Student: How does a nanobody grip a largely helical surface where greasy side chains lie among charged arginines? That is the problem posed by this site on a carrier domain-containing protein from Rhodospirillales.

Target sequence: MNYEAVLAVVKEEMFDILDLPANTPFNPTDRFDEYGAISIDIVTIVSCCMRRLRVRVTRDALMEAGSIGELAEIFCAAQE

Starting nanobody: QVQLQESGGGLVQPGGSLRLSCAASGDIDLILSVGWYRQAPGHQRELVAVKYPNLEAEYTESVKGRFTISRDNARKMVYLQMNSLKPEDTAVYYCNADRLFLRGGGIGISSYWGQGTQVTVSS

In silico complex, binder last:
Amino acid sequence: MNYEAVLAVVKEEMFDILDLPANTPFNPTDRFDEYGAISIDIVTIVSCCMRRLRVRVTRDALMEAGSIGELAEIFCAAQE
Amino acid sequence: QVQLQESGGGLVQPGGSLRLSCAASGDIDLILSVGWYRQAPGHQRELVAVKYPNLEAEYTESVKGRFTISRDNARKMVYLQMNSLKPEDTAVYYCNADRLFLRGGGIGISSYWGQGTQVTVSS
Repeated sequence: MNYEAVLAVVKEEMFDILDLPANTPFNPTDRFDEYGAISIDIVTIVSCCMRRLRVRVTRDALMEAGSIGELAEIFCAAQE
Repeated sequence: QVQLQESGGGLVQPGGSLRLSCAASGDIDLILSVGWYRQAPGHQRELVAVKYPNLEAEYTESVKGRFTISRDNARKMVYLQMNSLKPEDTAVYYCNADRLFLRGGGIGISSYWGQGTQVTVSS
């Protein structure tokens, strides 16, 4: 999947897990906490994304994610 | 904080079985992954098995089909069932957990380790 498709998956999982209205403004450069996410939400988002995308990411790679878009980049790179 | 305590190691003959247990306490709800590592004398610590939520467990090649990792969230336990043990499986086995936390809007990971339990496979 390309970056835009991966980003769409991450956005969908985030909106679903955080119960965000569909019309919520979304910017890939936003941080997780700007949408009200707390640590358990991030665990759920990451694990659901790994399952849906059929990828695994290293702890070192995850620590590089400062934004929603950066997380999508990490998942995109984890695809062969 | 997460605390991990292993048990179940011992001396076993080739072809035998052991079940390692790892009791977890603390902030266990934030655990992203659990795993088992081992270290033989003169060798680097190596991955044996790792389990992420909702994914198939992964194993190092030399233990596939013989070892099974499992997690019981209700009991806060992680297990490693070791079957068809070989002398090359002799090592100290360590329980590992990676805890995820939110750090300034980004992702942080802390790794936790138990003290280790000795497994010896010998005639």

Tutor: It has to cover nonpolar surface without leaving buried charges unpaired. All structures and outcomes here are predictions, untested by experiment. Numbering runs sequentially along each chain, not by an antibody scheme. Every swap is in the binder and is made on the incumbent, the best design so far.

Student: What does E56W/I109E do to the starting design?

Tutor: It ranks worse. In the start, E56 in CDR2 makes a backbone hydrogen bond to target R56, and I109 in CDR3 rests against target R59 and M63. The variant has no reliable placement on the target, and neither swap can be singled out.

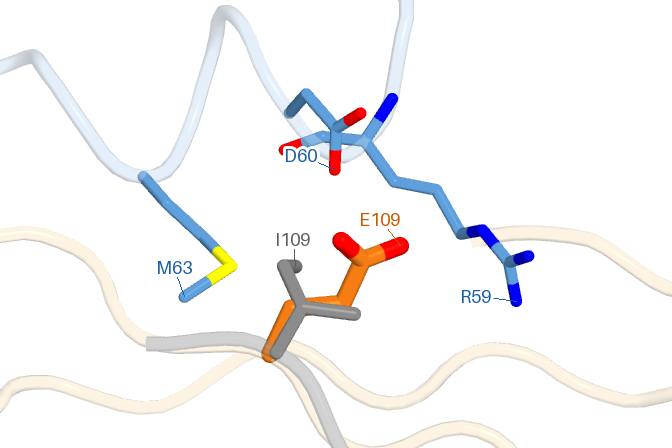
I109E beside target R59, D60 and M63, with the old side chain gray, the new one orange and target residues blue. These views use one predicted model apiece and draw its polar contacts as dashes; the text goes by what most predictions agree on, which may be fewer bonds.

Student: And P53S, in CDR2?

Tutor: It ranks about level, so the start remains the incumbent. Proline lies against target S47, while serine only grazes it, and binder I109 picks up target L62. The proline contact seems to matter little.

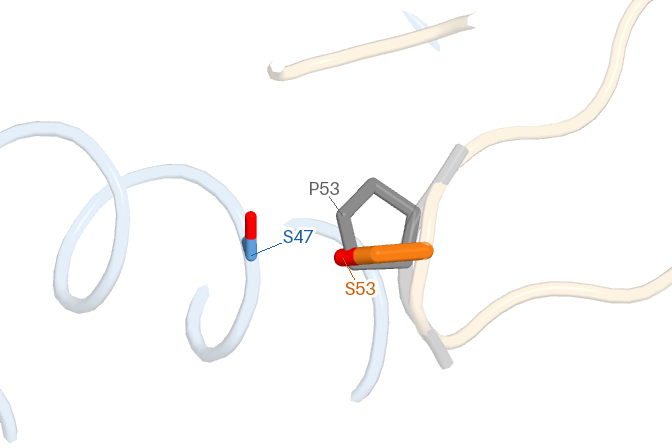
P53S next to target S47.

Student: How does Y52N/L102K fare?

Tutor: It comes out far behind in the prediction. The incumbent's Y52 touches target M50, while its L102 nestles among target F32, I38 and I42. No dependable complex emerges with the swaps. Polar replacements plausibly suit these greasy partners poorly, and burying a lysine is usually costly.

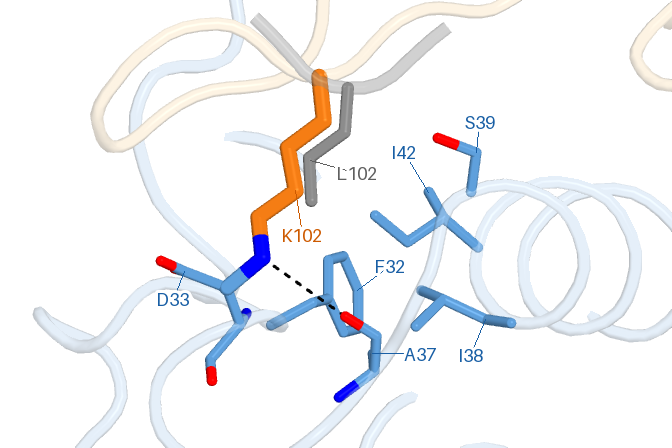
L102K with target F32, I38, S39 and I42.

Student: What about N54L/G106R?

Tutor: That design ranks far better and becomes the incumbent. N54 leans only on target R51, whereas leucine also reaches S47 and C48. In CDR3, glycine hardly meets target A65 and G66, but arginine lies along both and E64. Binder I107 adds a backbone hydrogen bond with target E64, while binder P53 leaves S47. Both swaps cover more surface, so either or both could account for the gain.

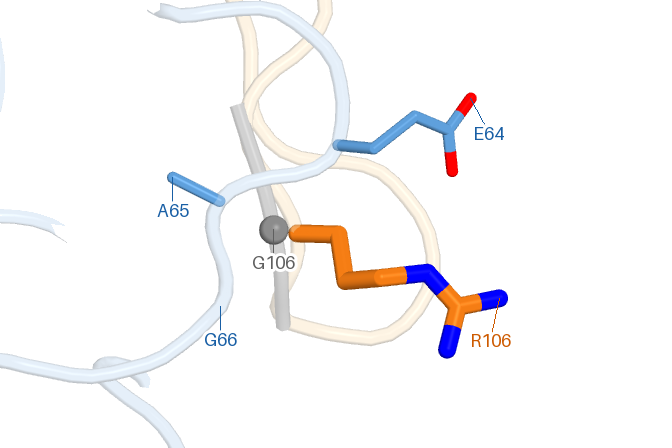
G106R alongside target E64, A65 and G66.

Student: With those carried forward, what does L55F/F101L/I107W do?

Tutor: It is predicted to impair binding severely, and its position on the target is uncertain. In the incumbent, L55 contacts target M50, R51 and R56, F101 skims target S39, and I107 fits against target F32, I42 and L62. Larger rings at 55 or 107 may crowd these spaces, though the design cannot separate the causes.

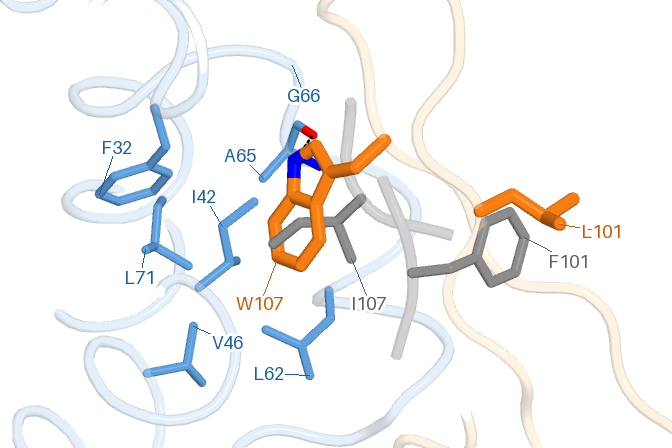
I107W and F101L with target residues including F32, I42, V46 and L62.

Student: And L55V/F101W?

Tutor: This pair is expected to hurt. Valine keeps target M50 and R51 but loses R56, and neighbouring binder L54 loses target S47. Tryptophan, like phenylalanine, only brushes target S39. Binder L100 and S111 gain contact with target S39 and R59 respectively, without making up the difference. Valine's shorter reach is a plausible cause.

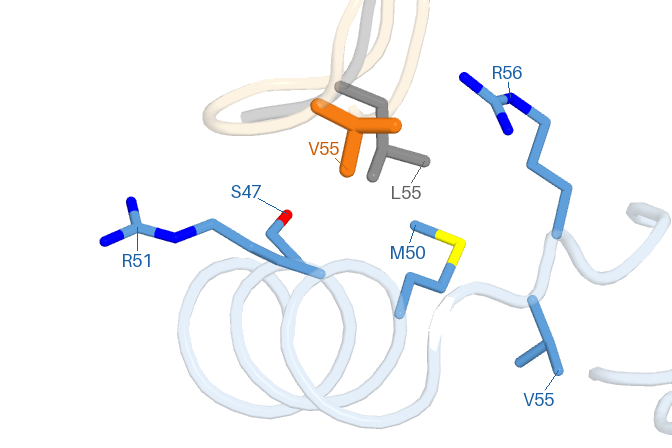
L55V near target M50, R51 and R56.

Student: Where does L54G/D98Q land?

Tutor: Far behind the incumbent in the prediction. Glycine gives up leucine's close fit against target S47, C48 and R51, and neutral glutamine loses the salt bridge from D98, in CDR3, to target R59. Hydrogen bonds from binder Y52 and E56 to target V57 and R56 also disappear, so several attachments fail together.

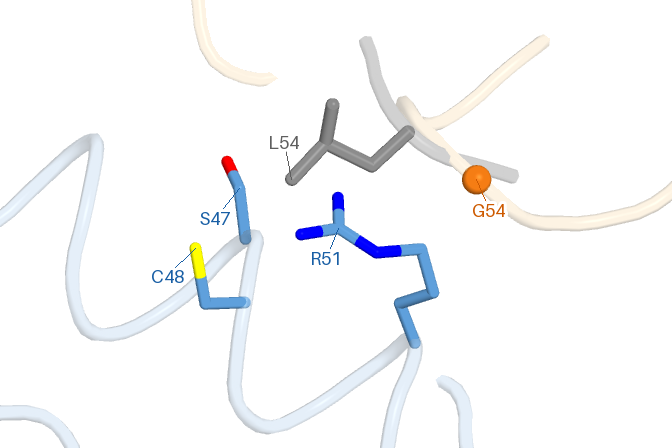
L54G beside target S47, C48 and R51.

Student: What happens with D98E/F101Y/G108A?

Tutor: It ranks better, and all three swaps enter the incumbent. Glutamate keeps the salt bridge to target R59, though it is less snug against that residue. Positions 101 and 108 still just graze target S39 and M63, and binder L30 in CDR1 gains target V43. These small shifts don't clearly explain the improvement.

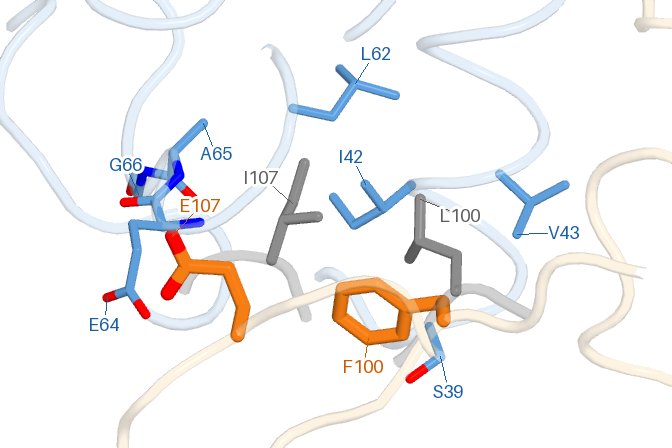
I107E and L100F, laid onto the earlier design's pose, with target I42, V43, L62 and A65.

Student: What about L100F/I107E, made on the incumbent as it stands before those three swaps?

Tutor: It ranks far worse, with no trustworthy pose. L100 originally covers target I42 and V43, and I107 sits against target F32, I42 and L62. A carboxylate would probably be poorly solvated there, although the bulkier phenylalanine may also contribute.

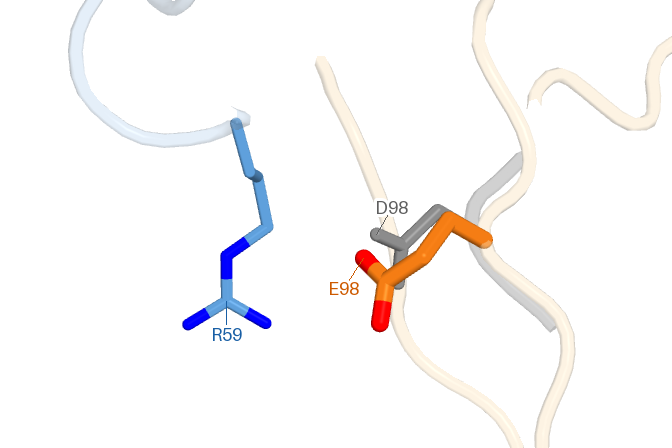
D98E facing target R59.

Student: On the incumbent carrying D98E/F101Y/G108A, how does L55H/I107V/S111T do?

Tutor: It is expected to hurt badly. Histidine trades contact with target R56 for a hydrogen bond to the backbone of R51. Valine keeps target F32 and L62 and settles against A65, but loses I42 and the backbone bond with E64. T111 gains a hydrogen bond to target R59. The new polar contacts apparently cannot repay what is lost.

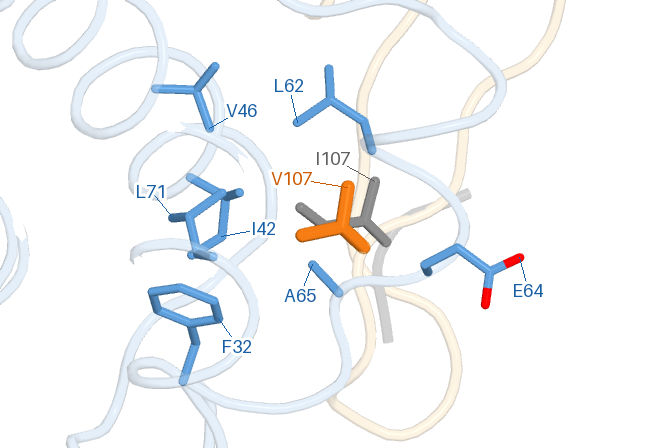
I107V among target F32, I42, L62, E64 and A65.

Student: And Y101T alone?

Tutor: The ranking is essentially unchanged, and tyrosine stays. Either side chain only skims target S39, which suggests that this position needs no aromatic ring.

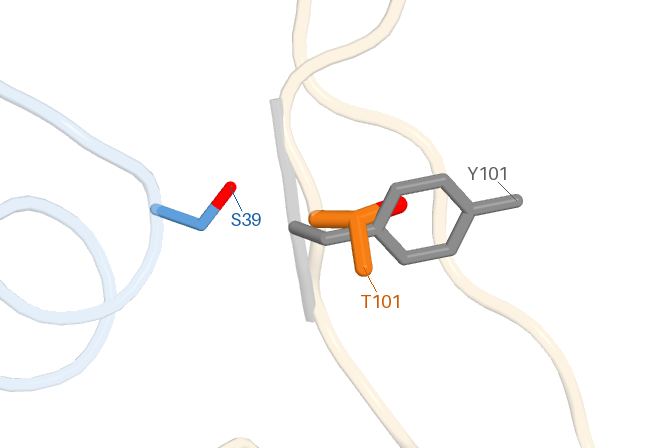
Y101T near target S39.

Student: What comes of L102E/I107V?

Tutor: It ranks far worse. The incumbent's L102 lies against target F32, I38, S39 and I42, with a backbone hydrogen bond to S39, and its I107 shares F32 and I42. The variant cannot be placed with confidence. Adding a charge while trimming a nonpolar neighbour probably disrupts this hydrophobic cluster.

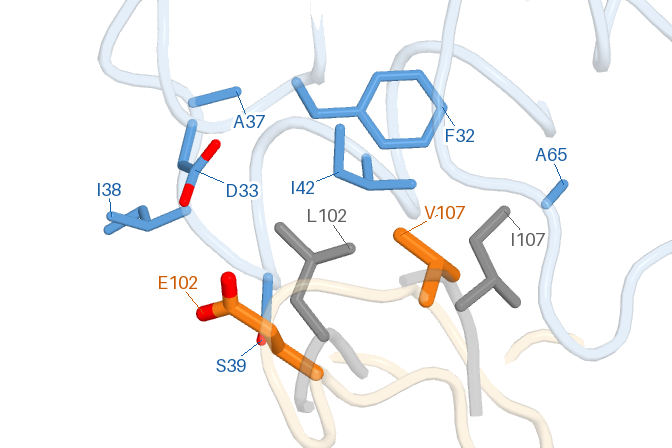
I107V and L102E, laid onto the earlier design's pose, with target F32, I38, S39 and I42.

Student: How about I109G?

Tutor: It comes out ahead in the prediction and becomes the incumbent. Isoleucine contacts target R59, L62 and M63, whereas glycine scarcely reaches R59 and M63. However, binder L32 in CDR1 now meets target R59 and L62, and binder Y52 settles against target V57. Binder L100, L102 and R106 lose packing against target V43, S39 and E64 respectively. Removing the side chain may let the other loops seat more favorably, so a residue that makes contacts is not necessarily helping.

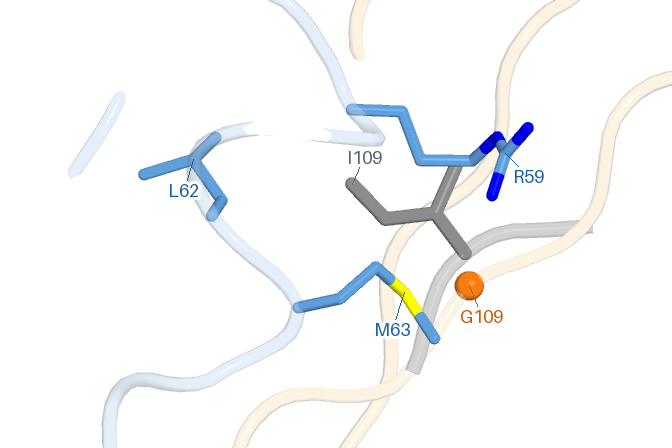
I109G beside target R59, L62 and M63.

Student: From there, what does E56D/E98S/R106T do?

Tutor: It is predicted to impair binding greatly. D56 retains the backbone hydrogen bond to target R56. S98 still touches target R59 but cannot form the salt bridge. T106 contacts target R31 and G66, where arginine by now only brushes A65 and G66. The lost charge pair is the likeliest cause, consistent with the design containing D98Q, though neither isolates it.

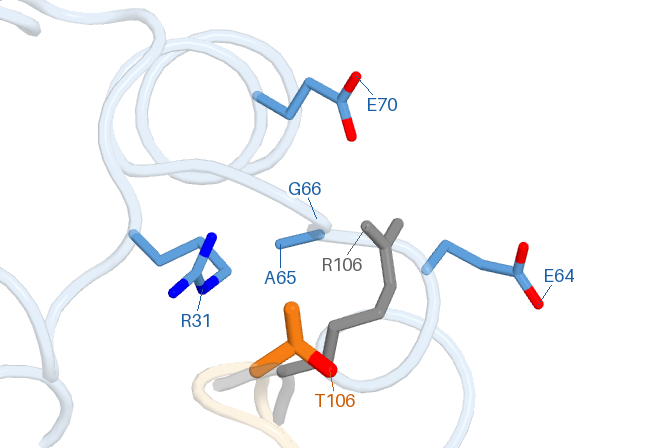
R106T with target R31, E64, A65 and G66.

Student: And L102P?

Tutor: That single swap ranks far worse, leaving no credible bound arrangement. Leucine here contacts target A37, I38 and I42 and makes a backbone hydrogen bond to S39. Proline has less reach, lacks a backbone NH and restricts the loop's shape, so it could spoil both the packing and the bond.

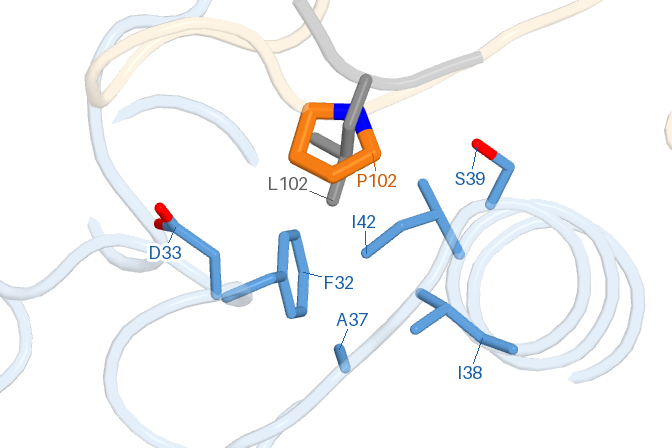
L102P near target A37, I38, S39 and I42.

Student: How does Y52T/A57P/A108S compare?

Tutor: It comes out behind in the prediction. Y52 spans target M50, R56 and V57 and hydrogen bonds to the V57 backbone. Threonine keeps M50 and bonds to R56, but loses V57. P57 makes only a glancing new contact with target R56, and S108 stays marginal at target M63. Binder L32 shifts from target R59 to M50. Losing tyrosine's reach may be responsible, though proline could also strain CDR2.

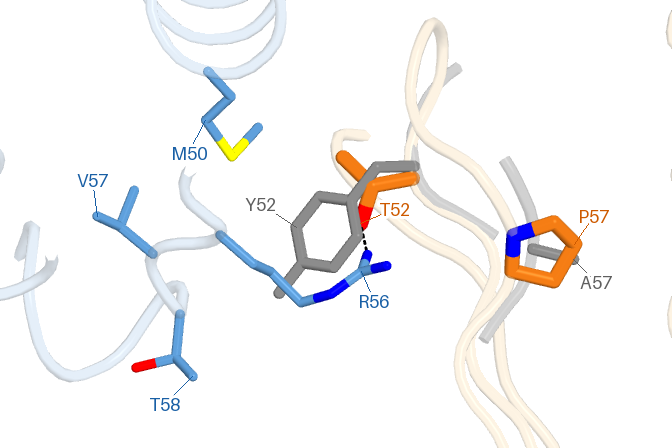
Y52T and A57P with target M50, R56, V57 and T58.

Student: What does L54G do by itself?

Tutor: It ranks worse. Leucine's contacts with target S47, C48 and R51 shrink to a faint touch on R51. With no accompanying swap, this supports a real contribution from leucine in the model, whether through covering the helix or keeping the loop less flexible.

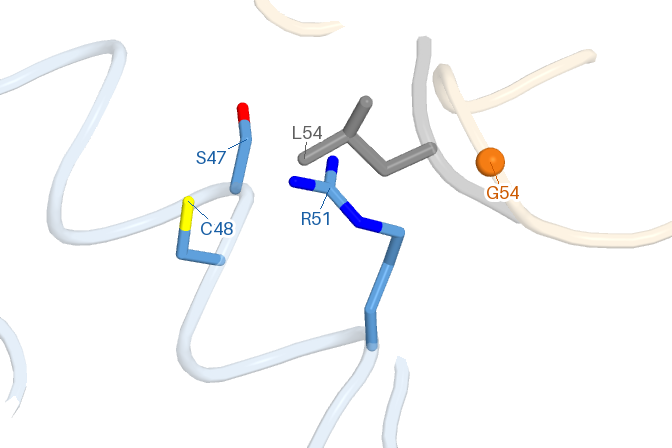
L54G against target S47, C48 and R51.

Student: And L30I/L54S/Y101I?

Tutor: That design falls far behind in the prediction. I30 keeps target S39 and I40 but loses V43, and S54 keeps only target R51. I101 moves into closer contact with target S39, while binder Y52 and L100 lose packing on target V57 and V46. Thinner nonpolar coverage in several places probably adds up.

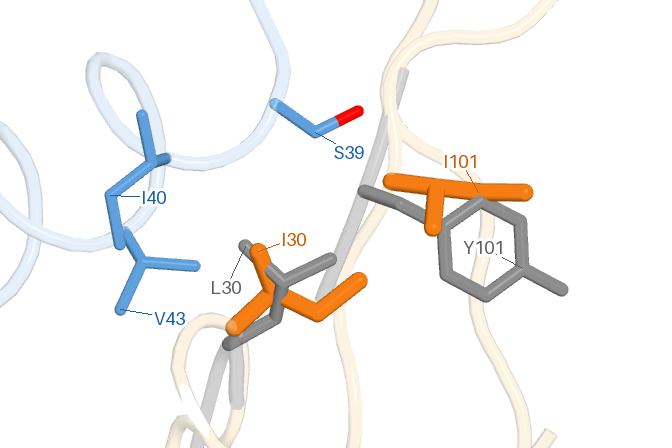
L30I and Y101I near target S39, I40 and V43.

Student: Which design is best overall?

Tutor: The incumbent carrying N54L/D98E/F101Y/G106R/G108A/I109G. It ranks far better than the start, and its interface is predicted with confidence.

Its sequence: QVQLQESGGGLVQPGGSLRLSCAASGDIDLILSVGWYRQAPGHQRELVAVKYPLLEAEYTESVKGRFTISRDNARKMVYLQMNSLKPEDTAVYYCNAERLYLRGGRIAGSSYWGQGTQVTVSS

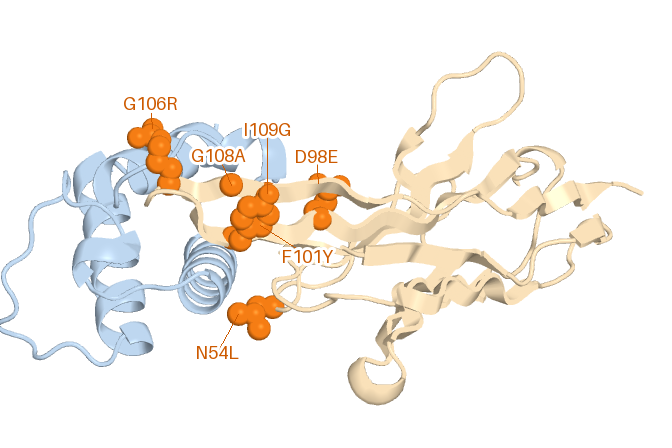
The whole final complex, with the target pale blue, the binder pale orange and side chains that differ from the start as orange spheres.

Student: What does this target want from a binder?

Tutor: The predictions favor aliphatic side chains over its greasy surface: binder L102 on target A37, I38 and I42, I107 on I42 and L62, and L100 on V46 and L62, supported by binder L30 and L32. In CDR2 they favor leucines at 54 and 55 around target R51, and tyrosine at 52 reaching target M50 and the V57 backbone. Acids pair with the target's arginines, binder E98 with R59 and binder E58 with R56, although no swap tests E58. Glycine is preferred to isoleucine at binder 109, while 53 and 101 tolerate some change.

The predictions argue against proline at 102 and glycine at 54. With less certainty, because those swaps come in combinations, they also disfavor charge at 102 or 107, resizing 107, replacing Y52 or L55, and removing the acid at 98.